User: Which surface of the target does this binder cover? The target is sorbitol-6-phosphate 2-dehydrogenase from Enterobacteriaceae, possibly just one domain of it, and the binder is a nanobody.
Target sequence: MDQATKWLDLSGKVVIVTGGSMGLGEKMVENLHANGATVVYADLSPNQTFSQCDDITFIKCDVTDKKKLKT
Starting binder: QVKLQESGGGLVQPGGSLRLSCASSVPISRFYRMGWYRQAPGKQRELVAGISSFGLTLYADSVKGRFTISRDDAKNTVFLQMNSLTTEDTAVYYCNAQSTRGGESYEYWGQGTQVTVSS

Predicted structure:
């Protein structure tokens, strides 16, 4: 594979990331976005940093975890 | 409309430094990435450095350790600090930005600024 000395072109792609609010998932969202992807991420709660990006959309993980998050 | 304006180019001796600026007419937070490309006479345009809206950076191998890209969102400006310049760095340097609108990606270029490294 090519070394990471240039941007990939993911423009026009929609990518779904589960567990995208923190940790490795957060980094995946950031990297996919930096390469032009529209990202949909699923987690228990949104990442506040991503809320400013029109091309990053949160969905909650409603089918796999019904527990309420702390208020 | 988006306009990118480069500044800071010029003539410099080998071993010297220059700082390029790229001012955007719109908030740079609208771009998912910005960067600098360069083109020397008779060569293909090449990526020099890039920076994402989240601060992720990428450098060409030929400039790593010598060049630093940075952004100042309050000034709507991206910078390229160029240190330890050599004659091989002589080129026109172009600012580039990319955004998404309506699911489409749009690319914007500045007019370019000449950097000449010569004794």

Advisor: It covers a patch built from several pieces of the target. One is the stretch near the start of the chain, around the target's Thr5, Lys6, Trp7 and Leu8. Beside it lie a helix carrying Glu30, Asn31, His33 and Ala34, a second helical stretch with Thr49 and Phe50, and nearby Cys53 and Ile56. Loops around Ser11, Gly12, Gly36 and Asp55 complete the edge.

On the binder, numbered straight along the chain, CDR1 supplies Tyr32, against the target's Ala34 and Gly36, and Arg33, which contacts Trp7 and hydrogen-bonds to the backbone of Leu8. CDR2 supplies Ser52 against Ala34, Phe54 among Glu30, His33, Thr49, Phe50, Cys53 and Ile56, Leu56 against Glu30 and Asn31, and Leu58 against Thr5, Lys6 and Trp7. Framework Leu47 also meets Trp7. The structures and the binding effects discussed here all come from computation; none has been measured.

User: Taking the starting binder as the parent, does the variant with Tyr32 to Trp, Arg33 to Asn and Leu58 to Gln bind more tightly or more loosely?

Advisor: More loosely, by prediction, so the parent stays. Tyr32 and Arg33 sit in CDR1, Leu58 in CDR2. In the parent, Tyr32 covers the target's Ala34 and Gly36, Arg33 reaches Trp7 and Leu8, and Leu58 lies on Thr5, Lys6 and Trp7. The variant cannot be placed reliably on the target, so its new contacts are unreadable. One plausible factor is that Gln58 puts a polar group where a greasy one met Trp7, but the mutations come together and their effects cannot be separated.

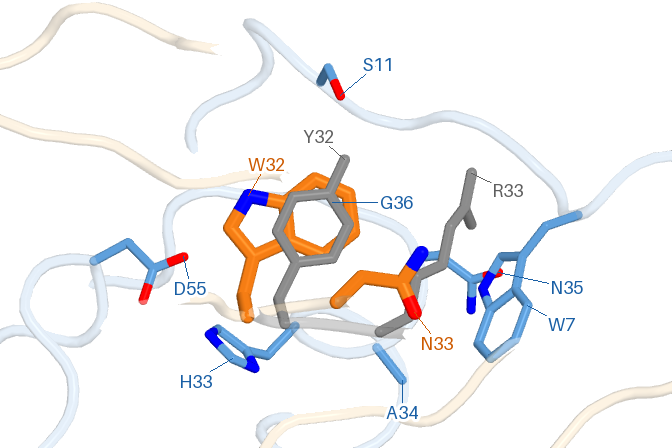
Tyr32 to Trp and Arg33 to Asn, with the old side chains in gray, the new ones in orange and target residues including Trp7, Ala34 and Gly36 in blue. Only one of the repeated predictions is pictured each time, with dashes for its possible hydrogen bonds; the description keeps to bonds found in a majority of the models.

User: Is it correct to say that Glu107 to Asp, in CDR3, outperforms the parent?

Advisor: Incorrect; the predicted binding is on par, and the parent is kept. Glu107 has no steady contact with the target, and neither does Asp107. The mutation keeps the negative charge and shortens the side chain slightly. A small change away from the interface would be expected to matter little.

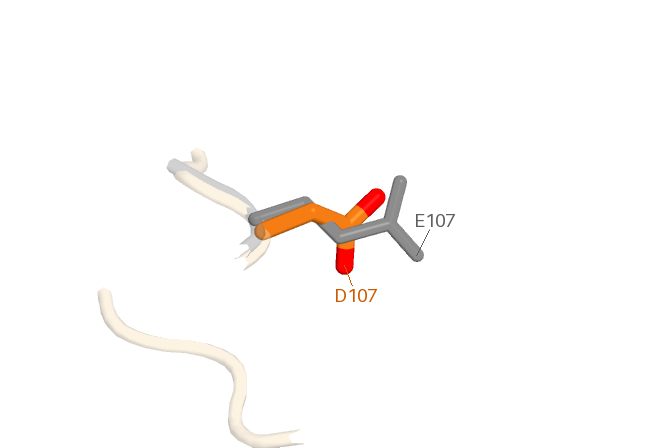
Glu107 to Asp, with no target residue close enough to be drawn.

User: After Ile51 to Gln, Phe54 to Val, Gly103 to Arg and Ser105 to Thr, does the binding go down?

Advisor: Yes, it is predicted to go down, and the parent stays. In CDR2, Phe54 is the parent's broadest contact, touching the target's Glu30, His33, Thr49, Phe50, Cys53 and Ile56, while Ile51 only grazes Trp7. In CDR3, Gly103 and Ser105 lightly touch Gly12 and Ser11. The variant has no dependable modelled pose. Val54 is much smaller than Phe and has no aromatic ring, which may leave that area poorly filled, though the other mutations could contribute too.

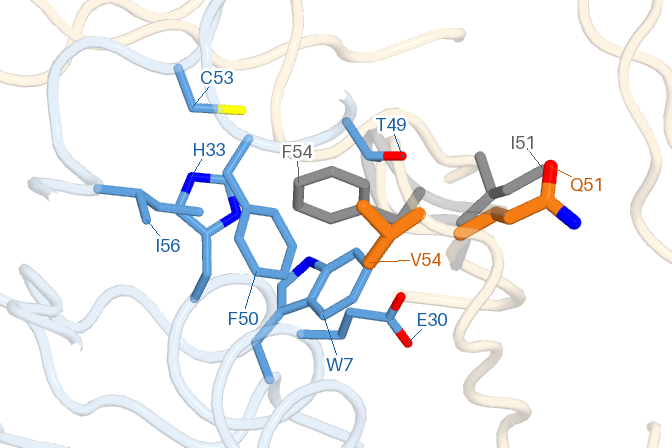
Phe54 to Val and Ile51 to Gln, near the target's Trp7, Glu30, His33, Thr49, Phe50, Cys53 and Ile56.

User: Where does the variant with Leu56 to Phe, Leu58 to Glu, Tyr59 to Gln and Thr100 to Gln land relative to the parent?

Advisor: Below it, according to the prediction, so nothing is carried forward. Leu56, in CDR2, rests on the target's Glu30 and Asn31; Leu58 covers Thr5, Lys6 and Trp7; Tyr59 brushes Thr5. Thr100, in CDR3, makes a slight contact with Asp55. With the mutations in place, the model no longer settles on a trustworthy pose. Glu58 would bring a charge to a spot where Leu met the Trp7 ring, a likely but unproven part of the loss.

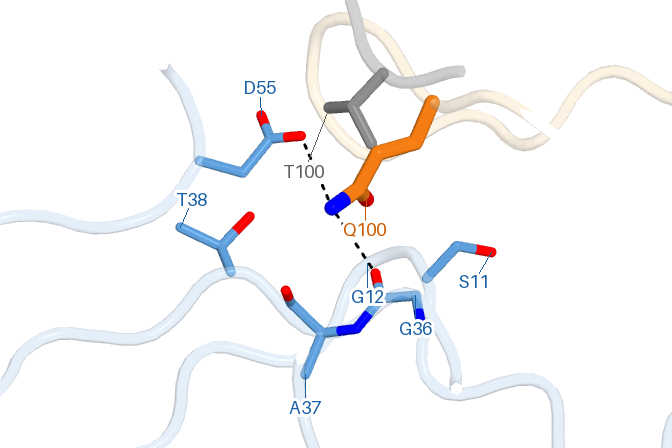
Thr100 to Gln, near the target's Ser11, Gly12, Gly36, Ala37, Thr38 and Asp55.

User: Should I expect Leu56 to Tyr, on its own, to boost binding?

Advisor: No, expect no real change; the prediction is level and the parent remains. Leu56 touches the target's Glu30 and Asn31. Tyr56 stays against Glu30 and adds a hydrogen bond to it, but the contact with Asn31 is no longer listed. The polar gain may simply offset the lost contact. Because this is a single mutation, it does show that position 56 can take a larger, partly polar ring in this parent.

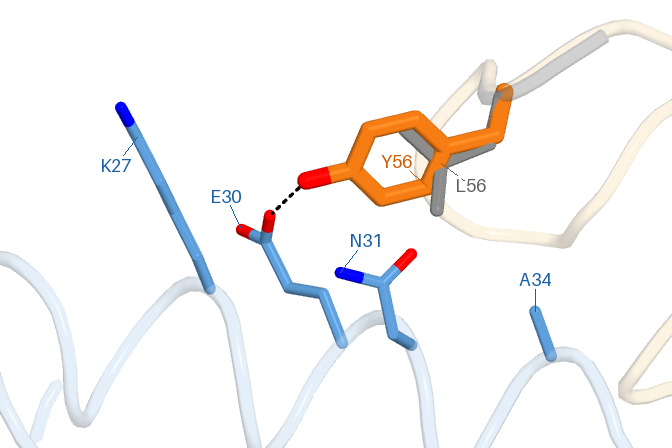
Leu56 to Tyr, near the target's Lys27, Glu30, Asn31 and Ala34.

User: Would the variant with Leu58 to Ile, Thr100 to Leu and Glu104 to Arg be preferred over the parent?

Advisor: Yes, it is predicted to bind better, and it becomes the new parent. In CDR2, Ile58 keeps the target's Lys6 and Trp7 but gives up Thr5. In CDR3, Leu100 now rests firmly on Gly36 and Asp55, where Thr100 only skimmed Asp55. Arg104, like Glu104, has no steady contact. Gly103, though unchanged, gains a backbone-to-backbone hydrogen bond with Gly12. The larger nonpolar side chain at 100 probably helps, but the credit belongs to the group.

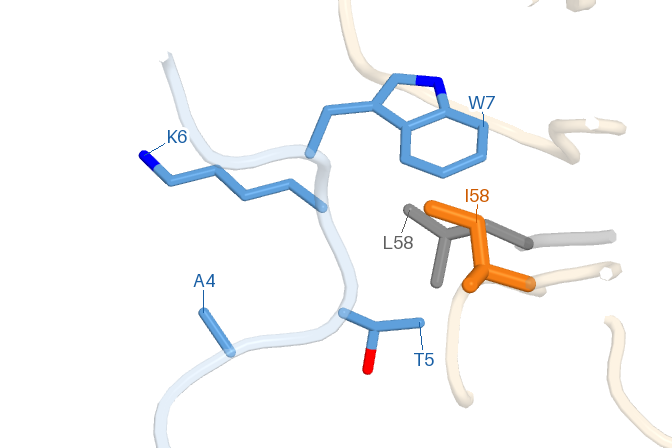
Leu58 to Ile, near the target's Ala4, Thr5, Lys6 and Trp7.

User: From that parent, does the variant with Gly50 to Ala, Ile58 to Leu and Tyr59 to Arg bind more tightly or more loosely?

Advisor: Much more loosely, by prediction, so the parent with Ile58 stays. All of these positions are in CDR2. Ala50 gains a fuller contact with the target's Trp7, and Leu58 touches Ala4, Thr5 and Trp7. Arg59 just brushes Asp2, where Tyr59 brushed Thr5. Elsewhere, Arg33 loses its hydrogen bond to the backbone of Leu8, and Leu47 loses Lys6. Extra bulk at position 50 may push neighbours out of place. Leu58 alone is not shown to be at fault, since the starting binder carried it.

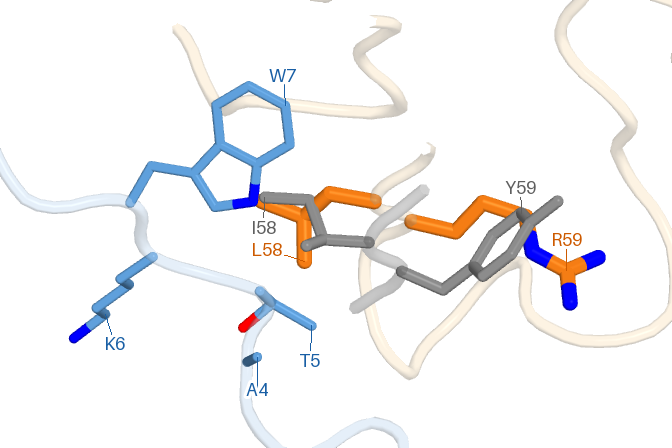
Ile58 to Leu and Tyr59 to Arg, near the target's Ala4, Thr5, Lys6 and Trp7.

User: Is it correct that Ser52 to Asn, Ile58 to Phe, Leu100 to Thr and Gly103 to Pro together outperform the parent?

Advisor: Incorrect; the variant is predicted to underperform by a wide margin, and the parent stays. In the parent, Ser52 sits on the target's Ala34, Ile58 on Lys6 and Trp7, and Leu100 on Gly36 and Asp55, while Gly103 pairs with Gly12 through its backbone. No reliable pose is modelled for the variant. Proline has no backbone NH and is rigid, so it may disturb the pairing at 103, but the other mutations share the blame.

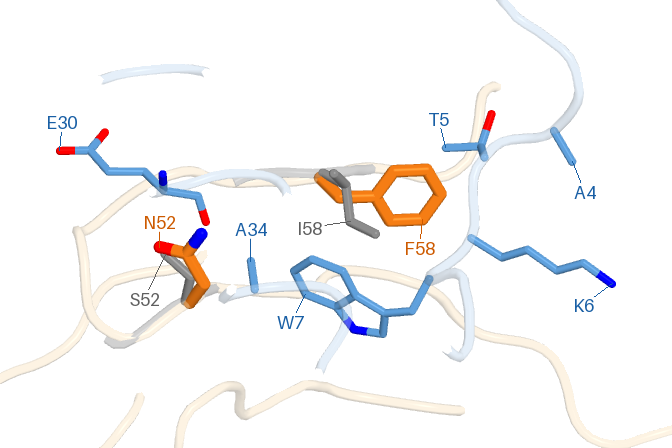
Ile58 to Phe and Ser52 to Asn, laid onto the parent's pose, near the target's Ala4, Thr5, Lys6, Trp7, Glu30 and Ala34.

User: After Ser53 to Lys alone, in CDR2, does the binding go down?

Advisor: No, it is predicted to go up, and the Lys53 variant becomes the parent. Ser53 barely reaches the target's His33; Lys53 touches both His33 and Cys53, still lightly. The longer side chain extends further across the target, which may help. Such slight contacts explain the gain only in part, but as a lone mutation it can take the credit.

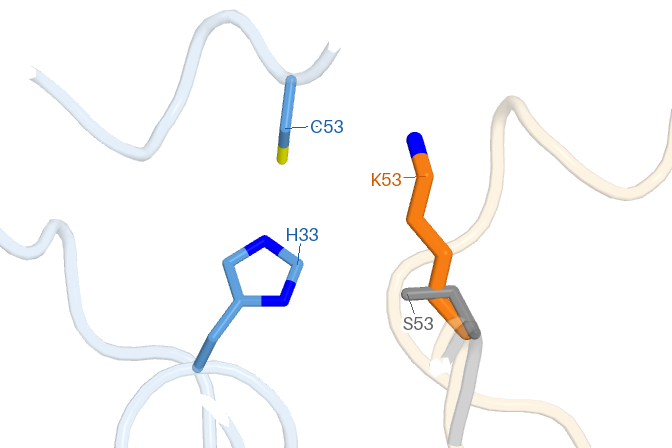
Ser53 to Lys, near the target's His33 and Cys53.

User: Where does the variant with Ile58 to Glu, Tyr59 to Glu and Gly103 to Ser land relative to this parent?

Advisor: Far below it in the prediction, so the parent is unchanged. That is not obvious from the contacts. Glu58 still touches the target's Lys6 and Trp7 and adds a hydrogen bond to Trp7. Ser103 keeps the backbone pairing with Gly12 and adds a hydrogen bond to Thr38. Position 59 has no steady contact before or after. A possible reason is the cost of taking a charged group out of water at 58, which a contact list does not show.

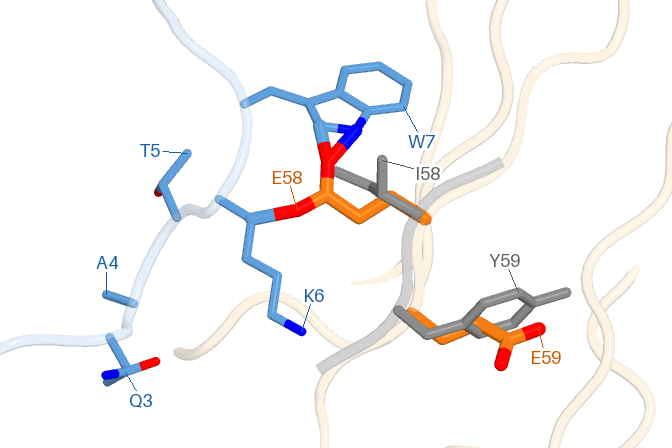
Ile58 to Glu and Tyr59 to Glu, near the target's Gln3, Ala4, Thr5, Lys6 and Trp7.

User: Should I expect Phe54 to Leu to boost binding in the parent with Lys53?

Advisor: No, expect it to stay about level; the parent keeps Phe54. Leu54 holds on to the target's Glu30 and Phe50 and picks up Gln52 and Cys53, but loses His33, Thr49 and Ile56. Around it, Lys53 gains a hydrogen bond to the backbone of Gln52, Leu47 reaches Thr5 and Leu100 reaches Ser11, while Tyr32 lets go of His33. These gains plausibly make up for the smaller side chain.

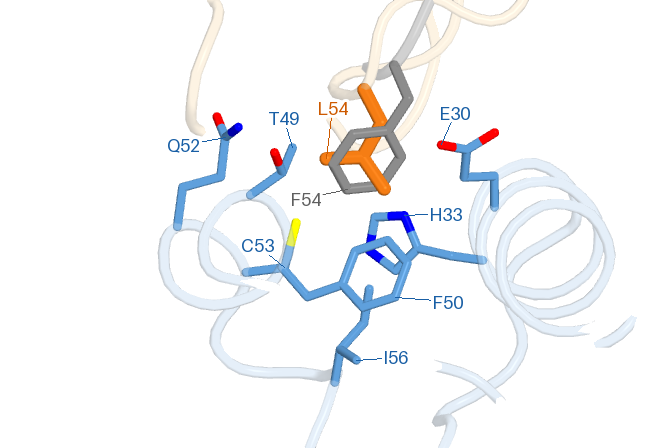
Phe54 to Leu in the parent with Lys53, near the target's Glu30, His33, Thr49, Phe50, Gln52, Cys53 and Ile56.

User: Would Tyr32 to Phe, Leu56 to Val and Gly103 to Ala together be preferred over the parent?

Advisor: No, the parent is predicted to bind far better and is kept. The contacts do not explain this. Phe32 still covers the target's His33, Ala34 and Gly36, as Tyr32 does. Val56 touches Glu30, Asn31 and Ala34, more than Leu56, which has only Asn31 here. Ala103 keeps the backbone pairing with Gly12, and Leu47 even gains Thr5. The result warns that a well-preserved set of contacts does not guarantee preserved binding.

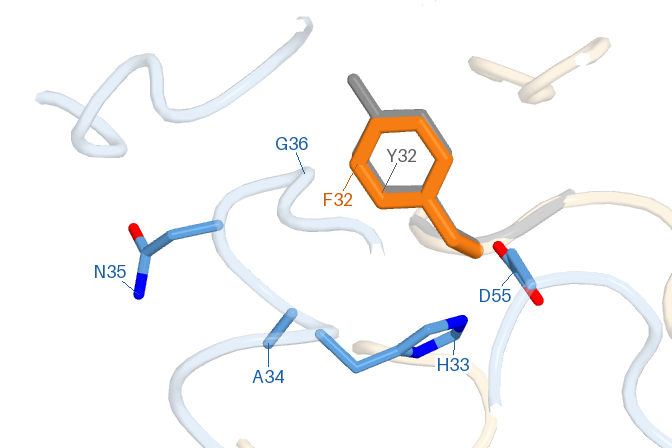
Tyr32 to Phe, near the target's His33, Ala34, Asn35, Gly36 and Asp55.

User: Does the variant with Tyr32 to Thr, Thr57 to Met, Leu100 to Tyr and Gly103 to Gln bind more tightly or more loosely than the parent?

Advisor: More loosely, by prediction, and the parent stays. Thr32 keeps the target's His33 and Ala34 but loses Gly36. Tyr100 trades Asp55 for Ser11 while keeping Gly36. Gln103 touches Gly12 but no longer pairs with it through the backbone. Met57, like Thr57, has no steady contact. Arg33 also loses its bond to Leu8, and Ser52 its contact with Ala34. New contacts from Leu47 and the backbone of Tyr59 to Thr5 do not compensate. Thr is small and lacks Tyr's ring, which may weaken the CDR1 side.

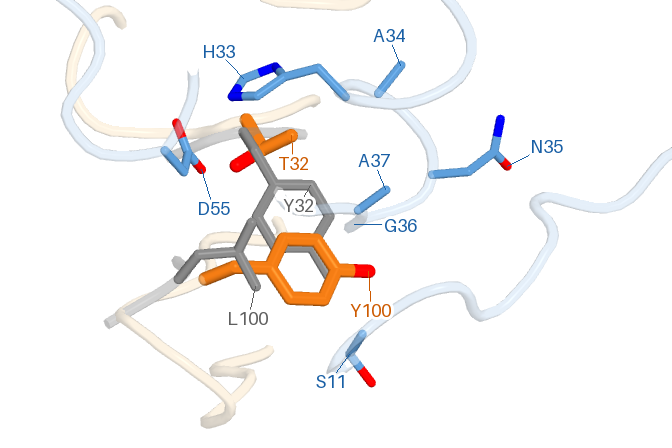
Leu100 to Tyr and Tyr32 to Thr, near the target's Ser11, His33, Ala34, Asn35, Gly36, Ala37 and Asp55.

User: Is it correct to say that Phe54 to Gly, alone, outperforms the parent?

Advisor: Incorrect; it is predicted to do far worse, and Phe54 stays. Phe54 lies against the target's Glu30, His33, Thr49, Phe50 and Ile56. Glycine has no side chain to replace any of that, and the variant's pose is not dependable. Since nothing else changes, the loss can be assigned to this position: the modelled interface seems to need real bulk here.

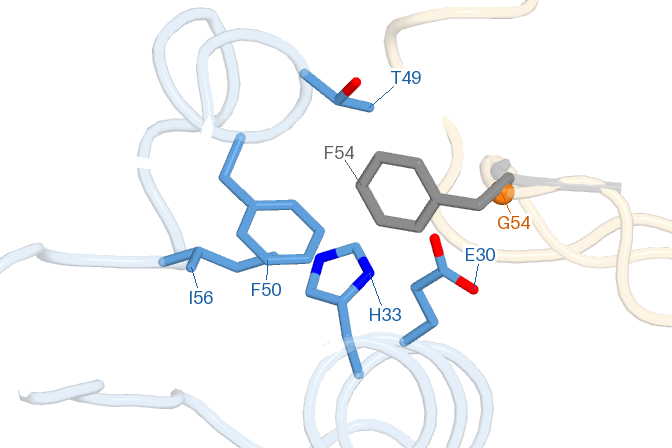
Phe54 to Gly, laid onto the parent's pose, near the target's Glu30, His33, Thr49, Phe50 and Ile56.

User: After Ile51 to Asp, Gly103 to Ala and Ser105 to Thr, does the binding go down?

Advisor: Yes, sharply, in the prediction, so the parent is retained. Ile51 only grazes the target's Trp7, Gly103 pairs with Gly12 through its backbone, and Ser105 lightly meets Ser11. The variant gives no pose worth reading in detail. Asp51 replaces a greasy side chain with a charged one beside Trp7, a reasonable suspect, although the CDR3 mutations cannot be ruled out.

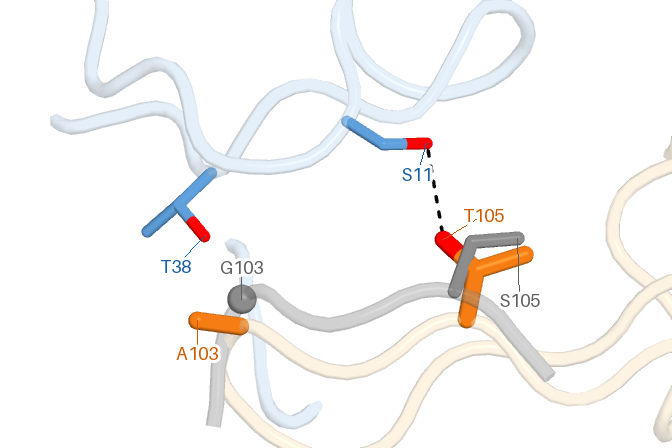
Gly103 to Ala and Ser105 to Thr, near the target's Ser11 and Thr38.

User: Where does the variant with Ser52 to Ala, Lys53 to Leu, Gly102 to Asn and Gly103 to Thr land?

Advisor: Above the parent, by prediction, and it takes over as the new parent. Ala52 keeps the contact with the target's Ala34. Leu53 rests properly on His33, where Lys53 only skimmed His33 and Cys53. Thr103 keeps the backbone pairing with Gly12 and adds side-chain contact with Gly12 and Thr38. Asn102, like Gly102, makes no steady contact. The added side-chain contact at 53 and 103 likely contributes, but no single mutation can claim the gain.

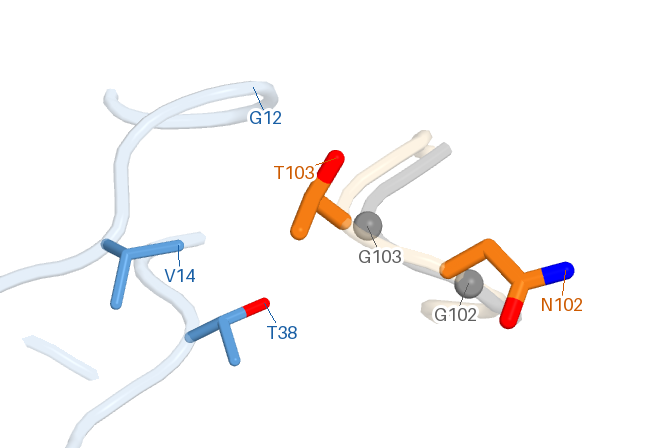
Gly103 to Thr and Gly102 to Asn, near the target's Gly12, Val14 and Thr38.

User: Should I expect Tyr59 to Trp to boost binding in this parent?

Advisor: No, expect little change; the prediction is on par and Tyr59 is kept. Tyr59, at the end of CDR2, brushes the target's Thr5. In the variant, the backbone of Trp59 forms a hydrogen bond to Thr5, but the larger ring adds no listed contact of its own. That may be why swapping one aromatic residue for another matters so little here.

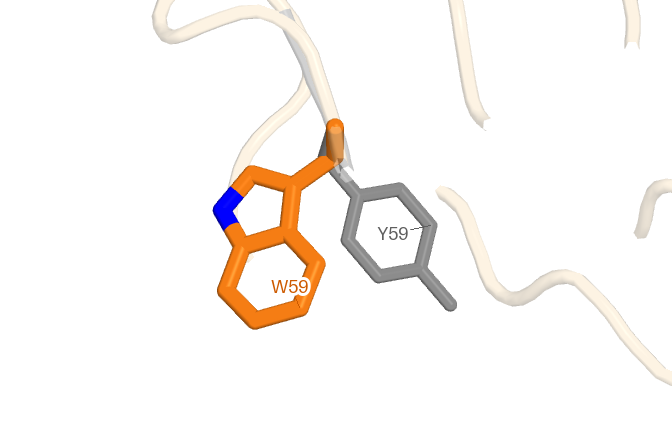
Tyr59 to Trp, with no target residue close enough to be drawn.

User: Would the variant with Leu56 to Val, Ile58 to Tyr and Leu100 to Ile be preferred over the parent?

Advisor: No, the parent is predicted to bind far better and stays. Val56 moves from the target's Asn31 to Glu30 and Ala34. Tyr58 still meets Lys6 and Trp7, and Ile100 keeps Gly36 and Asp55 while adding Ser11. Tyr32 and Leu47 gain contacts too, with Asn35 and Trp7. Against that, Thr103 loses its side-chain contacts with Gly12 and Thr38. That loss may matter, but it hardly accounts for so large a drop.

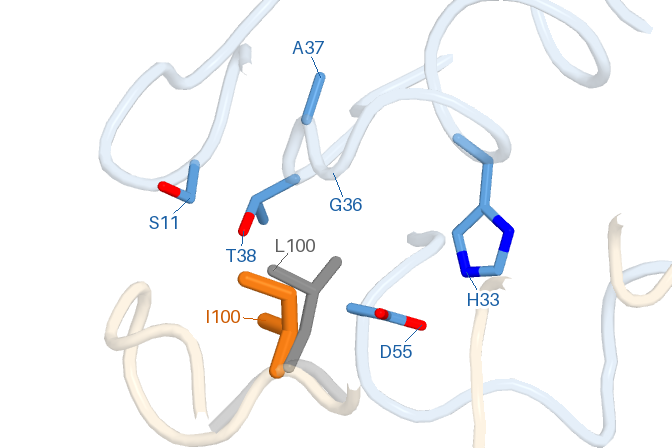
Leu100 to Ile, near the target's Ser11, His33, Gly36, Ala37, Thr38 and Asp55.

User: And Phe54 to Leu again, now in the parent with Leu53: does it bind more tightly or more loosely?

Advisor: More loosely this time, by prediction, so Phe54 stays. Leu54 keeps the target's Glu30, Phe50 and Cys53 and gains Gln52, but loses His33, Thr49 and Ile56. Leu53 also loses His33. With Lys53, the same mutation came out level, and there Lys53 gained a hydrogen bond to Gln52. Leu53 has no polar side chain to offer that bond, which may be why the smaller Leu54 is less well tolerated.

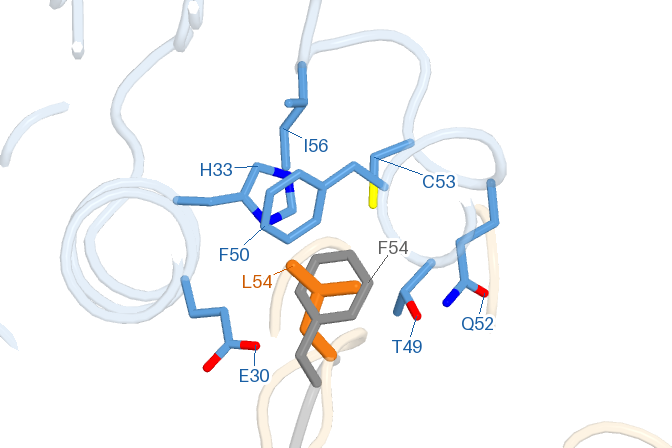
Phe54 to Leu in the parent with Leu53, near the target's Glu30, His33, Thr49, Phe50, Gln52, Cys53 and Ile56.

User: Which design is the best overall, then, and how does it differ from the start?

Advisor: It is the current parent, predicted to bind far better than the starting binder, with a modelled interface of moderate confidence. It carries Ser52 to Ala, Ser53 to Leu, Leu58 to Ile, Thr100 to Leu, Gly102 to Asn, Gly103 to Thr and Glu104 to Arg.
Final binder: QVKLQESGGGLVQPGGSLRLSCASSVPISRFYRMGWYRQAPGKQRELVAGIALFGLTIYADSVKGRFTISRDDAKNTVFLQMNSLTTEDTAVYYCNAQSLRNTRSYEYWGQGTQVTVSS

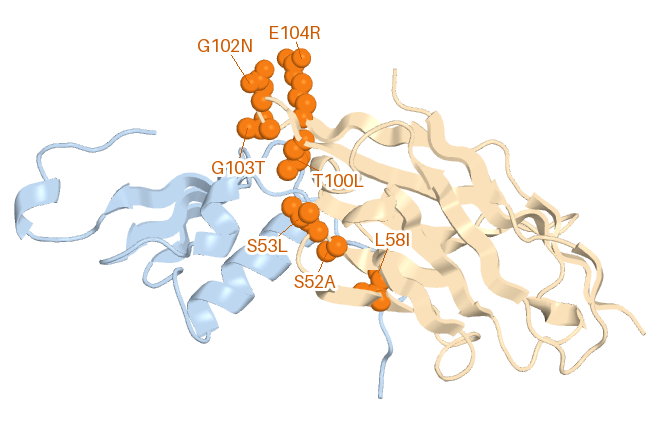
The whole final complex, with the target in pale blue, the binder in pale orange and the side chains that differ from the start as orange spheres.

User: What does this target want from a binder?

Advisor: The predictions favor a largely nonpolar CDR2, flanked by CDR1 and CDR3 contacts. The clearest position is 54, which wants a large aromatic side chain among the target's Glu30, His33, Phe50 and Ile56. Phe serves best overall, Gly alone is very costly, and Leu holds level only beside Lys53.

Position 58 favors a medium-sized greasy residue, Leu or Ile, against Lys6 and Trp7. Gln, Glu, Phe and Tyr there appear only in losing groups, so avoiding them is sensible rather than proven. Ile51 also looks best left nonpolar, with the same doubt. Position 52 suits a small residue against Ala34, and 53 gains from a longer side chain than Ser, either Lys or Leu. At 56, Leu is a safe choice; Tyr alone was level in the starting binder, while Phe and Val appear only in losing groups.

In CDR1, keep Tyr32 over His33, Ala34 and Gly36, and Arg33 for Trp7 and the backbone of Leu8; every group that changes either one loses. In CDR3, Leu100 suits Gly36 and Asp55, and residue 103 should preserve the backbone pairing with Gly12. Thr103 does so while reaching Thr38; Pro is a risky choice there.

Positions 59 and 107 tolerate the conservative swaps tried alone, so they offer less to work with. And since some variants lose heavily with their contacts almost intact, a good contact list is best treated as a guide, not a verdict.